# Design review: a nanobody against an RRM domain-containing protein

Target, an RRM domain-containing protein: MRSSAEVRLLVRNIAKGVSSTEIAELFAPFGCDPERIALPRDRRTRRRKGIAYVIVANGRLAAAAIEALQHAVLAEKTVTVEIADERPPKPPRGRRFSAPR

Starting nanobody, numbered sequentially along the chain: QVQLVESGGGLVQAGGSLRLSCAASGINFIIKMMGWYRQAPGKERELVAGIVVEYDRTYYADSVKGRFTISRDNAKNTVYLQMNSLKPEDTAVYYCAAVIYVGDIGLYWGQGTQVTVSS

Predicted structure:
């Protein structure tokens, strides 16, 4: 996981057409790492989950972003911003590579 | 040690215009974002218009798009909100806010100014 200094933010209600560049531009005042913006997709449907993860360098930047951008409109949808659960999802214990034979 | 000084609120008839201004003052500070927020009675505070300085990128609430214009005077660290075609639902306390680095990050708020739009 990230060091205890970095904070991961969860951004909800992201419109389907929003790019990571657009998210980076919105979060730039708070020093977000534009190379580590995540826009996860559902593995089965391949559709975006309507959320994004943004990394900022510390808790003060995170608090400022949450307060300043709460209910901001991006691409005609109102987003919410919160601290992400710092525990990662349980990783798969290993990969199953039964197909490439 | 950064202060935001607001002006321009008041009472106006529907269809009218107002211009809000907000100046940041202090020593050795860098503005990253400036914006206007509003809060009507019984509602959450919402971002009305904001400007991200690095990209000169503006953001607007859908309810004000096309009617309100945020602009910035770089030389004076001042942001303006031109409010045209005002409607009674625009009635709120309007707050200037800025994201500022002065050794550390801070989100700074003005005291708020009442805008009242009569029908």
């Amino acid at each position: 996981m990230r060091s205890s200094a970095e904070v991961r933010l969860l951004v909800r209600n992201i419109a389907k057409g929003v790019s990571s560049t657009e998210i980076a531009e919105l979060f730039a005042p708070f020093g977000c790492d534009p190379e580590r913006i995540a826009l996860p997709r559902d593995r089965r449907t391949r559709r975006r989950k309507g959320i994004a993860y943004v990394i900022v360098a510390n808790g003060r930047l995170a608090a400022a972003a949450i307060e300043a951008l709460q209910h901001a409109v991006l691409a005609e949808k109102t987003v919410t911003v919160e601290i992400a659960d710092e525990r990662p999802p349980k990783p798969p214990r290993g990969r199953r590579f039964s197909a490439p034979r | 040690q950064v202060q935001l000084v607001e002006s321009g609120g008041g009472l106006v008839q529907a269809g009218g215009s107002l211009r809000l201004s907000c100046a940041a003052s202090g020593i050795n500070f860098i503005i990253k974002m400036m914006g206007w927020y509003r809060q009507a009675p019984g509602k959450e505070r919402e971002l009305v218009a904001g400007i991200v300085v690095e990209y000169d990128r503006t953001y607007y609430a859908d309810s004000v798009k096309g009617r309100f214009t945020i602009s910035r005077d770089n030389a004076k660290n001042t942001v303006y909100l031109q409010m045209n075609s005002l409607k009674p639902e625009d009635t709120a306390v309007y707050y200037c806010a800025a994201v500022i680095y002065v050794g550390d990050i801070g989100l700074y708020w003005g005291q708020g100014t009442q805008v009242t739009v009569s029908s």

All structures and binding effects described here come from computational prediction, not measurement.

## Round 1: Val99 to Tyr, Ile105 to Val

In the binder's CDR3, Val99 rests on target Phe30, and Ile105 on target Arg60 and Leu61. With both mutated, predicted affinity falls sharply from the starting baseline. No reliable binding mode emerges. Tyrosine may crowd the target loop while valine offers less surface, but the effects cannot be separated.

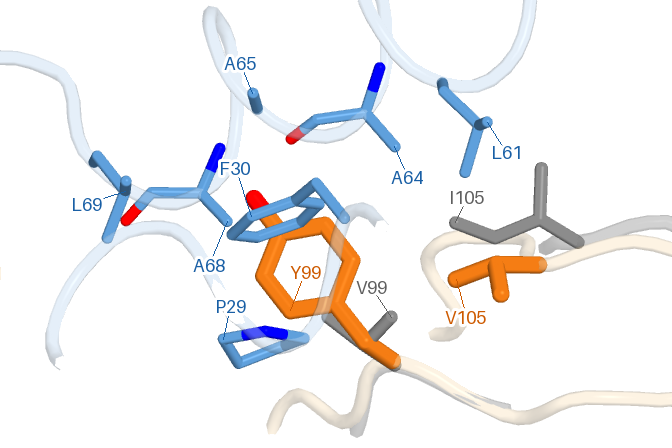
Val99 to Tyr and Ile105 to Val, overlaid on the earlier pose, with old side chains gray, new ones orange, and target residues including Pro29, Phe30 and Leu61 blue. The close-ups each come from a single predicted structure, whose polar contacts are dashed; the text follows the consensus of the predictions, so the two can differ.

## Round 2: Val52 to Ile, Asp56 to Gly, Gly106 to Glu

Binder Val52 in CDR2 touches target Pro29, while Asp56 (CDR2) and Gly106 (CDR3) have no lasting contacts. The computed effect on binding is favorable, and all three mutations enter the baseline.

Ile52 reaches target Leu26 as well as Pro29, Glu106 grazes target Arg60, and Gly56 stays unengaged. Binder Tyr59 gains target Leu69 and Ala72, and binder Tyr60 forms a backbone hydrogen bond with the target strand at Val73, although binder Met33, Glu44 and Leu107 each lose a contact. Fuller hydrophobic packing is a plausible cause, but no mutation is isolated.

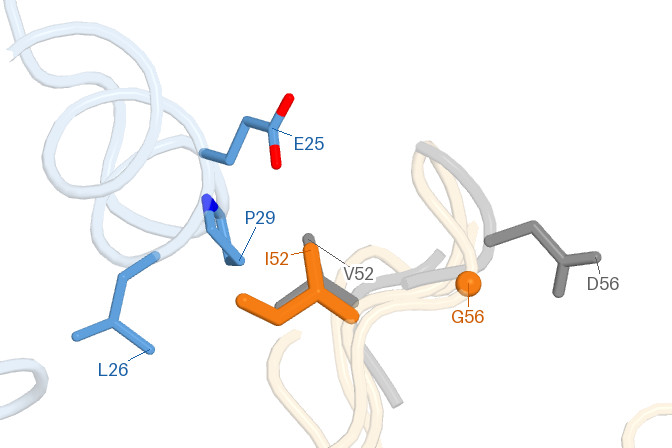
Val52 to Ile and Asp56 to Gly, with target Glu25, Leu26 and Pro29.

## Round 3: Met33 to Glu, Ile105 to Thr

Binder Met33 in CDR1 lies against target Pro29. Binder Ile105 contacts target Leu61 and hydrogen-bonds through its backbone to Arg60. These mutations are expected to weaken the complex greatly, so the baseline stands. The binder's placement becomes uncertain, perhaps because polar groups now face nonpolar surfaces.

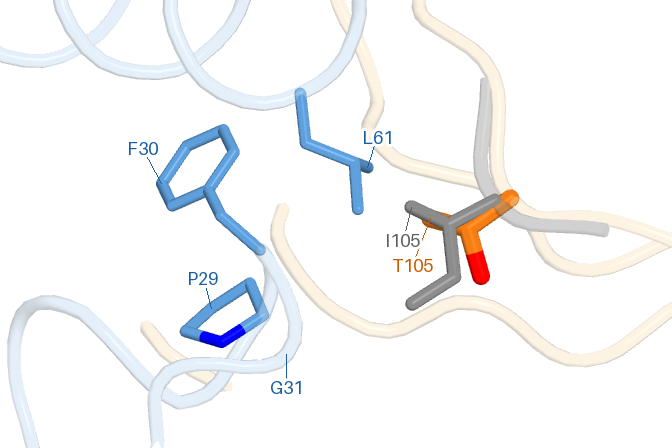
Ile105 to Thr on the earlier pose, with target Pro29, Phe30 and Leu61.

## Round 4: Ile52 to Tyr, Arg57 to Pro

In CDR2, Ile52 covers target Leu26 and Pro29, and Arg57 forms salt bridges with target Glu22 and Glu25. In the model, the pair makes the binder far less sticky and is dropped. No dependable pose results. Proline removes the charge and restricts the backbone, and tyrosine may be too bulky.

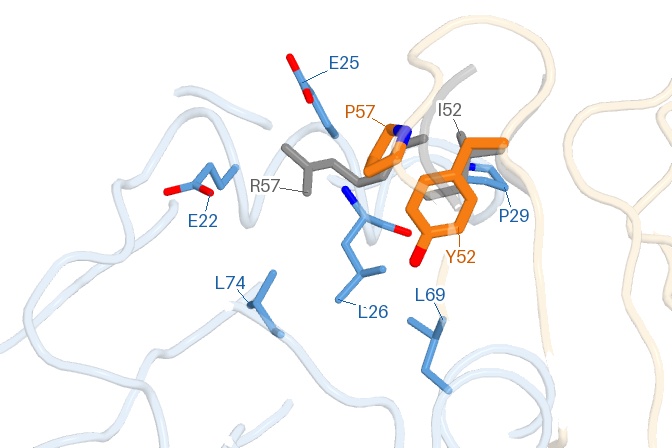
Ile52 to Tyr and Arg57 to Pro on the earlier pose, with target Glu22, Glu25 and Leu26.

## Round 5: Tyr55 to His, Asp104 to Arg

CDR2 Tyr55 leans on target Glu25, and CDR3 Asp104 pairs with target Arg60. Predicted affinity drops steeply, and the baseline holds. His55 keeps its contact and adds a hydrogen bond to the Glu25 backbone, but Arg104 puts positive charge beside Arg60, and binder Tyr59 loses target Leu69 and Ala72. Charge repulsion probably contributes.

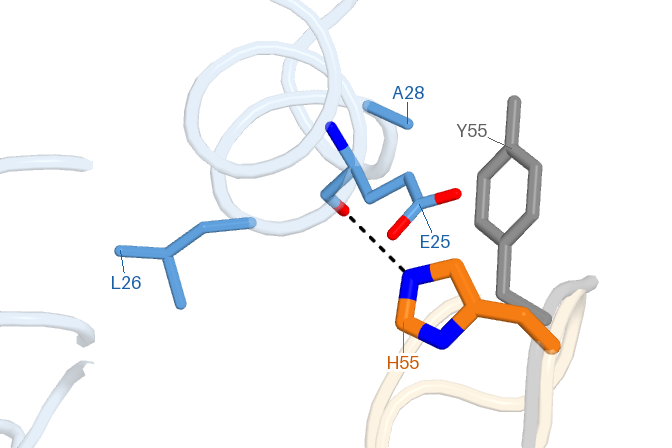
Tyr55 to His, with target Glu25, Leu26 and Ala28.

## Round 6: Tyr59 to Ile, Ile105 to Glu

CDR2 Tyr59 spans target Leu26, Leu69 and Ala72, while binder Ile105 meets target Arg60 and Leu61. The prediction is strongly unfavorable, and neither mutation is kept.

The binder shifts, placing Ile59 on target Leu26, Ala72 and Leu74, and Glu105 near the like-charged target Glu25. CDR1 leaves target Pro29, and framework Tyr37 loses its hydrogen bond to target Ala68. Both the missing ring and the added charge may unsettle the fit.

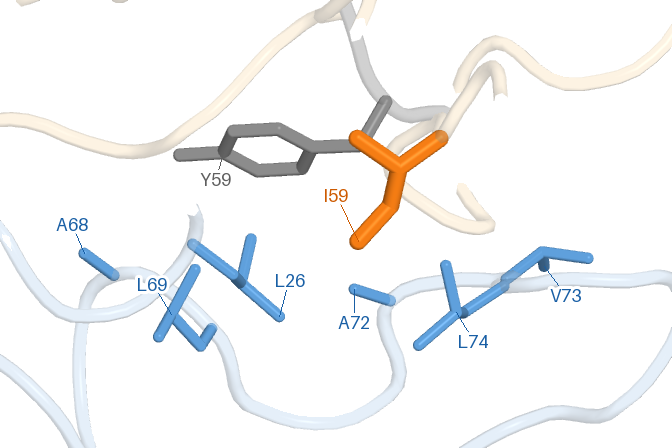
Tyr59 to Ile, with target Leu26, Leu69, Ala72 and Leu74.

## Round 7: Ile52 to Leu, Tyr59 to Met, Val99 to Glu

Together, binder Ile52, Tyr59 and Val99 cover target Leu26, Pro29, Phe30, Leu69 and Ala72. The mutated complex is expected to be much weaker, leaving the baseline in place. Without a trustworthy pose, one can only suspect the cost of burying glutamate near Phe30, or of reshaping the CDR2 side chains.

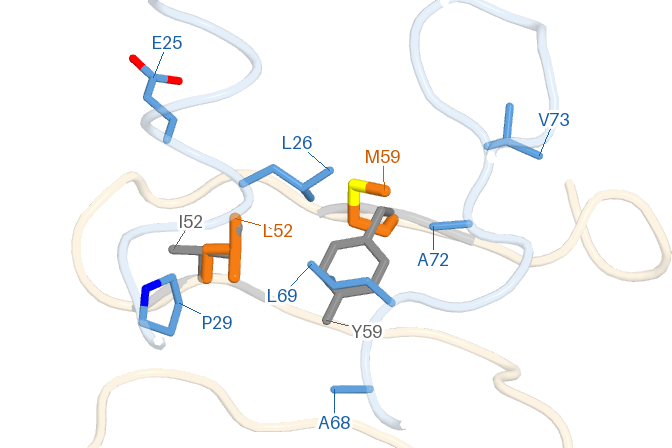
Tyr59 to Met and Ile52 to Leu on the earlier pose, with target Leu26, Pro29 and Leu69.

## Round 8: Tyr55 to Arg, Leu107 to Phe

Binder Tyr55 touches target Glu25, and CDR3 Leu107 sits on the target helix at Ala64 and Glu67. As modelled, the variant holds the target far less tightly and is set aside. It docks differently: Arg55 pairs with target Glu22 and hydrogen-bonds to the Gly17 backbone, while Phe107 lands on target Pro29. These contacts apparently cannot replace the original arrangement.

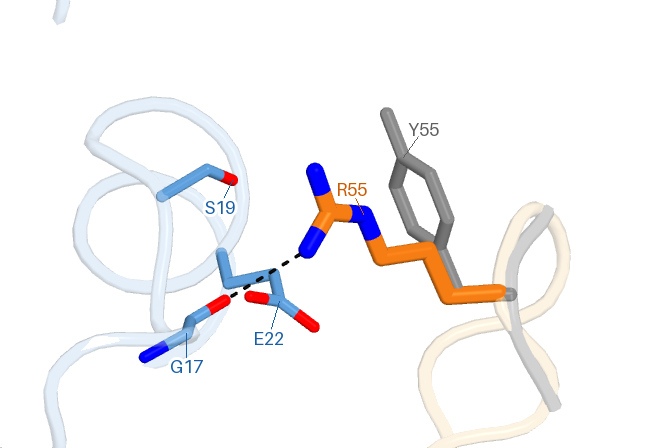
Tyr55 to Arg, with the old binder laid onto the new pose beside target Gly17, Ser19 and Glu22.

## Round 9: Ile52 to Ser, Tyr59 to Trp

Binder Ile52 and Tyr59 share target Leu26 and cover its nonpolar surroundings. Computed affinity decreases greatly, so the baseline remains. The model finds no convincing placement. Serine may leave that surface uncovered, and tryptophan may not fit the tyrosine's space.

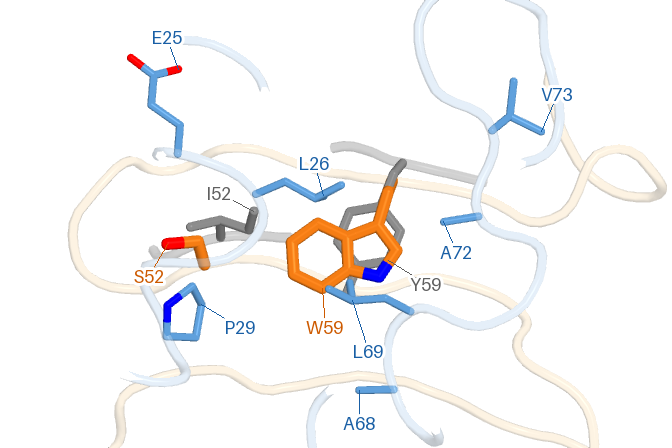
Tyr59 to Trp and Ile52 to Ser, with target Leu26, Pro29 and Leu69.

## Round 10: Met33 to Leu, Tyr59 to Trp

Binder Met33 contacts target Pro29, and binder Tyr59 contacts target Leu26, Leu69 and Ala72. The call on predicted binding is heavily unfavorable, and the pair is discarded. The pose is again unresolved. Suspicion falls on the recurring tryptophan, though it has a companion mutation both times.

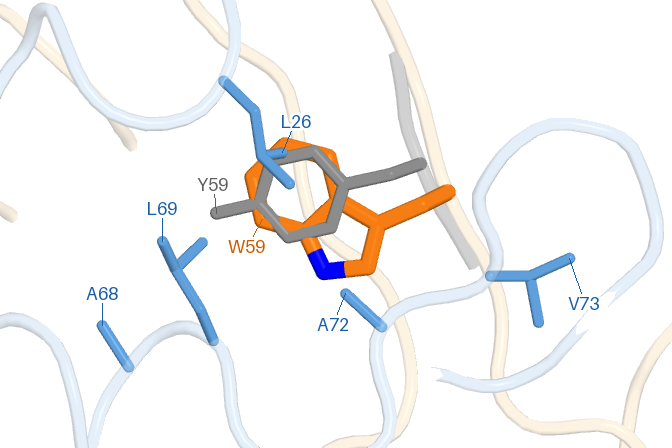
Tyr59 to Trp, with target Leu26, Leu69 and Ala72.

## Round 11: Ile52 to Val, Tyr55 to Phe, Tyr59 to Asp

Binder Ile52 and Tyr59 meet target Leu26, with binder Tyr55 on neighboring Glu25. The trio is expected to weaken binding severely and is not retained. No clear pose forms. Since the starting design docks with Val52 and Phe55 keeps its ring, aspartate on a hydrophobic patch is the likeliest problem.

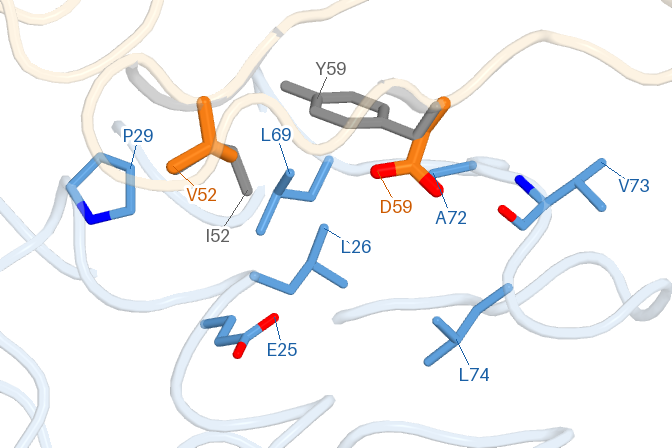
Tyr59 to Asp and Ile52 to Val on the earlier pose, with target Leu26, Pro29 and Ala72.

## Round 12: Arg57 to Asn, Asp104 to Glu, Glu106 to Leu

Binder Arg57 bridges target Glu22 and Glu25. Binder Asp104 pairs with target Arg60, which Glu106 only brushes. The modelled variant is much less sticky, and the baseline stays. Its placement is unreliable, possibly because charge pairing is disturbed at two sites at once.

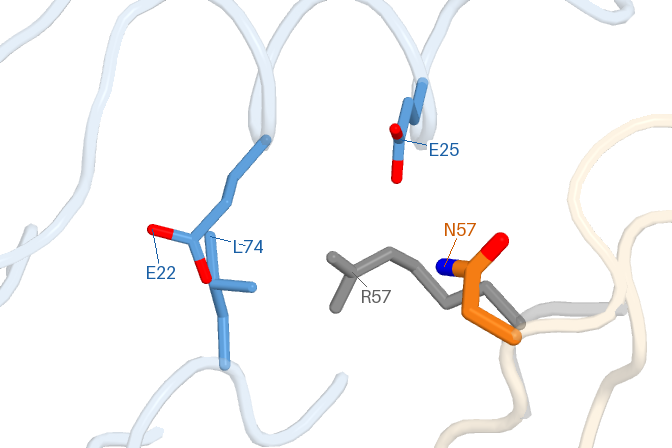
Arg57 to Asn on the earlier pose, with target Glu22, Glu25 and Leu74.

## Round 13: Lys32 to Arg, Asp104 to Tyr

CDR1 Lys32 rests on target Pro29, and binder Asp104 forms a salt bridge with target Arg60. Predicted affinity decreases, so neither mutation carries forward. Arg32 keeps its packing and hydrogen-bonds to the target backbone at Ala28 and Pro29, while Tyr104 scarcely reaches Arg60. The lost salt bridge may outweigh the new bonds.

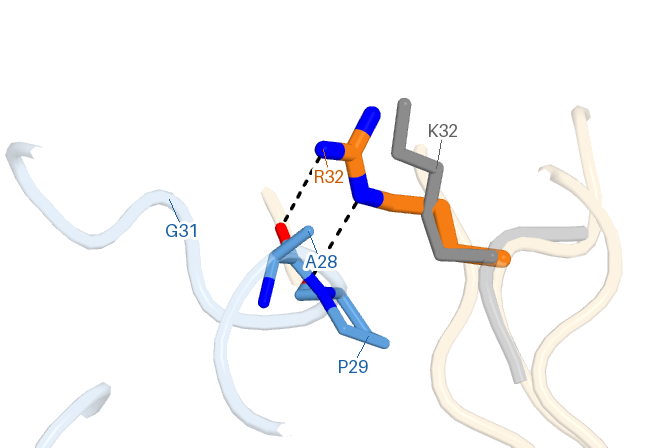
Lys32 to Arg, with target Ala28, Pro29 and Gly31.

## Round 14: Ile105 to Val, Leu107 to Phe

Binder Ile105 and Leu107 lie along the target helix, at Arg60 and Leu61 and at Ala64 and Glu67 respectively. The computed verdict is very unfavorable, and the baseline is unchanged. Val105 has no stable contact and Phe107 moves to target Pro29. Binder Ile52 loses target Leu26, and binder Asp104 its salt bridge. CDR3 seems to slip off the helix.

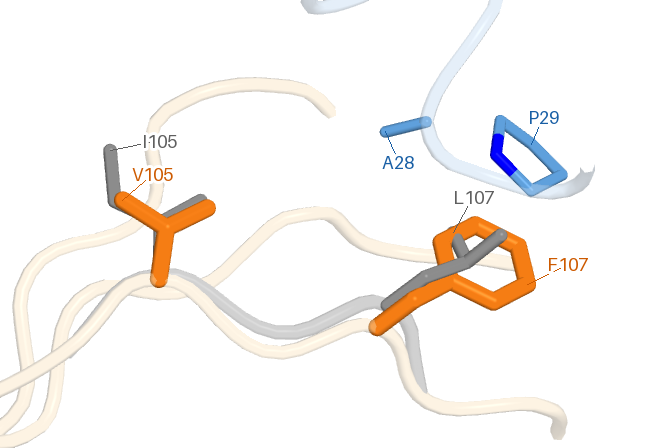
Ile105 to Val and Leu107 to Phe, with the old binder laid onto the new pose beside target Ala28 and Pro29.

## Round 15: Met33 to Leu, Ile100 to Val

Binder Met33 touches target Pro29, while CDR3 Ile100 has no persistent target contact. A much weaker complex is expected, and the variant is dropped. Leu33 touches target Phe30 as well as Pro29, and Val100 remains unengaged. The contacts do not explain the loss.

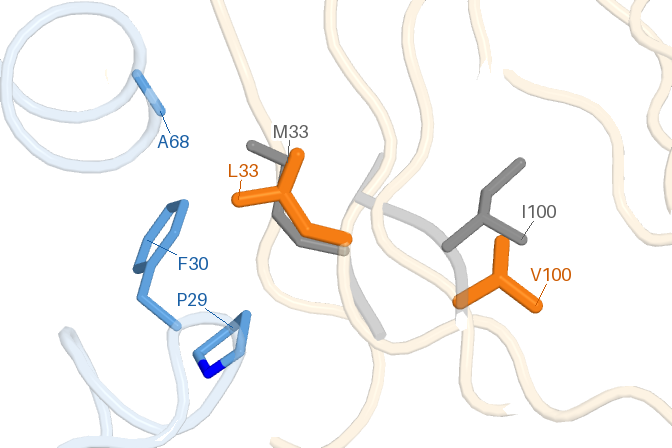
Met33 to Leu and Ile100 to Val, with target Pro29, Phe30 and Ala68.

## Round 16: Lys32 to Leu, Arg57 to Lys, Ile105 to Val

Binder Lys32 meets target Pro29, Arg57 bridges target Glu22 and Glu25, and Ile105 engages target Arg60 and Leu61. In the prediction, these mutations greatly loosen the binder's grip, and none is kept. Leu32 and Val105 still contact Pro29 and Leu61, but the backbone bond to Arg60 disappears and Lys57 pairs only with Glu25. Small losses may be adding up.

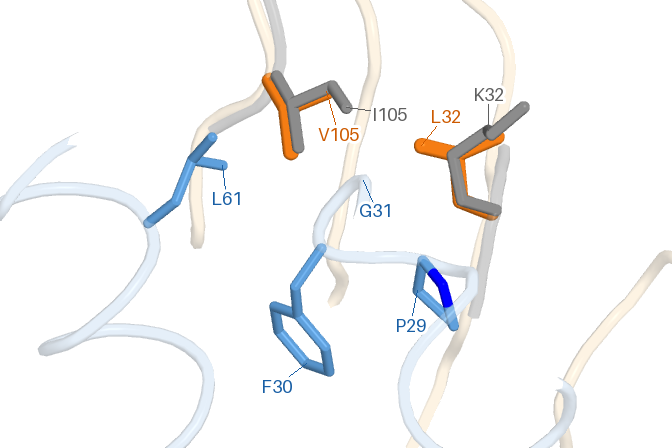
Ile105 to Val and Lys32 to Leu, with target Pro29, Phe30 and Leu61.

## Round 17: Met33 to His, Val53 to Ile

Binder Met33 lies on target Pro29, and CDR2 Val53 has no regular target partner. Predicted affinity increases, and this variant becomes the baseline.

His33 still contacts Pro29, and Ile53 stays unengaged. The gains appear elsewhere: binder Arg57 settles against target Glu22, binder Tyr59 hydrogen-bonds to the backbone of target Ala68, and framework Lys65 meets target Val73. Either mutation could be subtly reseating the binder.

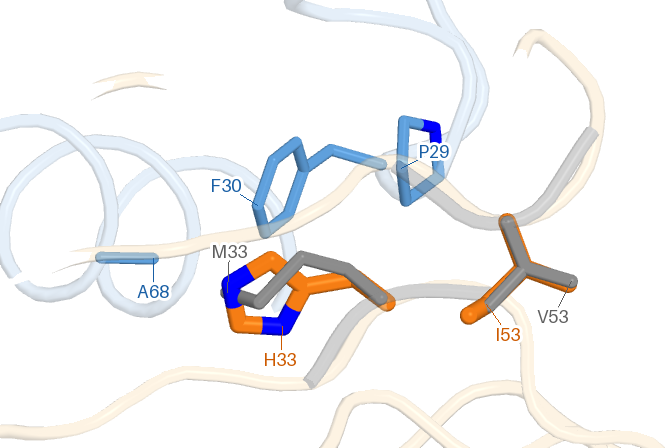
Met33 to His and Val53 to Ile, with target Pro29, Phe30 and Ala68.

## Round 18: Lys32 to Asn, Tyr55 to Leu, Tyr59 to Asp

Binder Lys32 and Tyr55 touch target Pro29 and Glu25 respectively. Binder Tyr59 covers target Leu26, Leu69 and Ala72 and bonds to Ala68. The predicted effect is strongly unfavorable, and the baseline holds. As in round 11, no credible pose appears, again suggesting that aspartate suits this patch poorly.

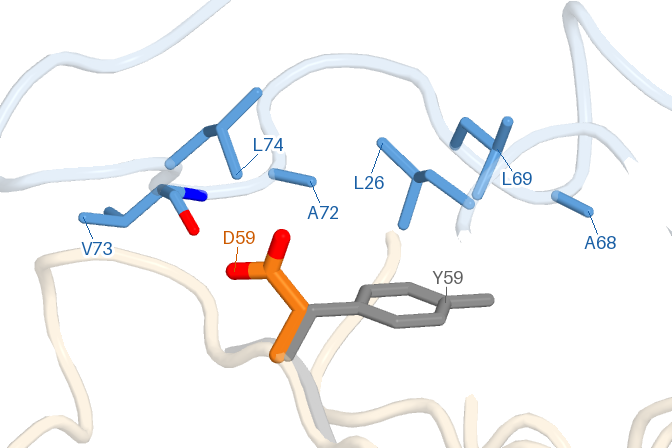
Tyr59 to Asp on the earlier pose, with target Leu26, Ala68, Leu69 and Ala72.

## The resulting design

The best design comes from round 17 and is predicted to bind far better than the start. It carries Met33 to His, Val52 to Ile, Val53 to Ile, Asp56 to Gly and Gly106 to Glu, and its interface is modelled with confidence.

Final sequence: QVQLVESGGGLVQAGGSLRLSCAASGINFIIKHMGWYRQAPGKERELVAGIIIEYGRTYYADSVKGRFTISRDNAKNTVYLQMNSLKPEDTAVYYCAAVIYVGDIELYWGQGTQVTVSS

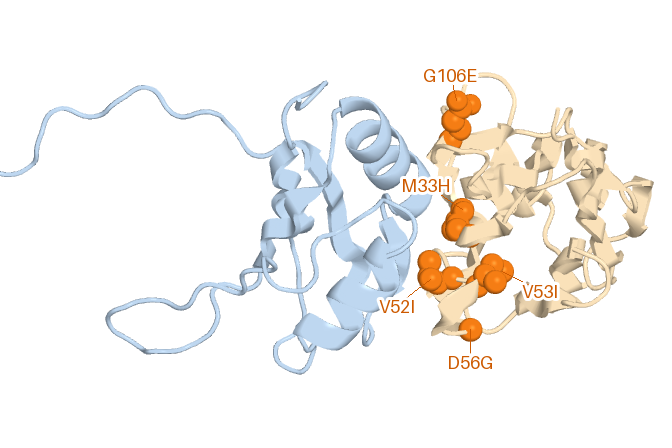
The whole final complex, with the target pale blue, the binder pale orange and side chains that differ from the start as orange spheres.

## What this target wants from a binder

The predictions favor closely fitted cover over the target's nonpolar surface. Binder Lys32, His33, Ile52 and Val99 surround target Pro29, with Ile52 extending to Leu26 and Val99 to Phe30. Binder Tyr59 supplies both a ring for target Leu26, Leu69 and Ala72 and a hydrogen bond to Ala68. Aliphatic Ile105 and Leu107 suit the target helix at Leu61 and Ala64.

Around this core, they favor complementary charges: binder Arg57 for target Glu22 and Glu25, with Tyr55 alongside, and a CDR3 acid for target Arg60, a role that passes from Asp104 to Glu106. The framework also takes part, with Tyr37, Arg45, Tyr60 and Lys65 making polar links to target Ala68, Glu67, Val73 and Glu76 respectively.

The predictions disfavor acids at binder positions 33, 59, 99 and 105, arginine at 104, valine at 105, phenylalanine at 107, and every tested replacement of Tyr55, Arg57 or Tyr59. Because mutations always come in groups here, each of these preferences remains an inference.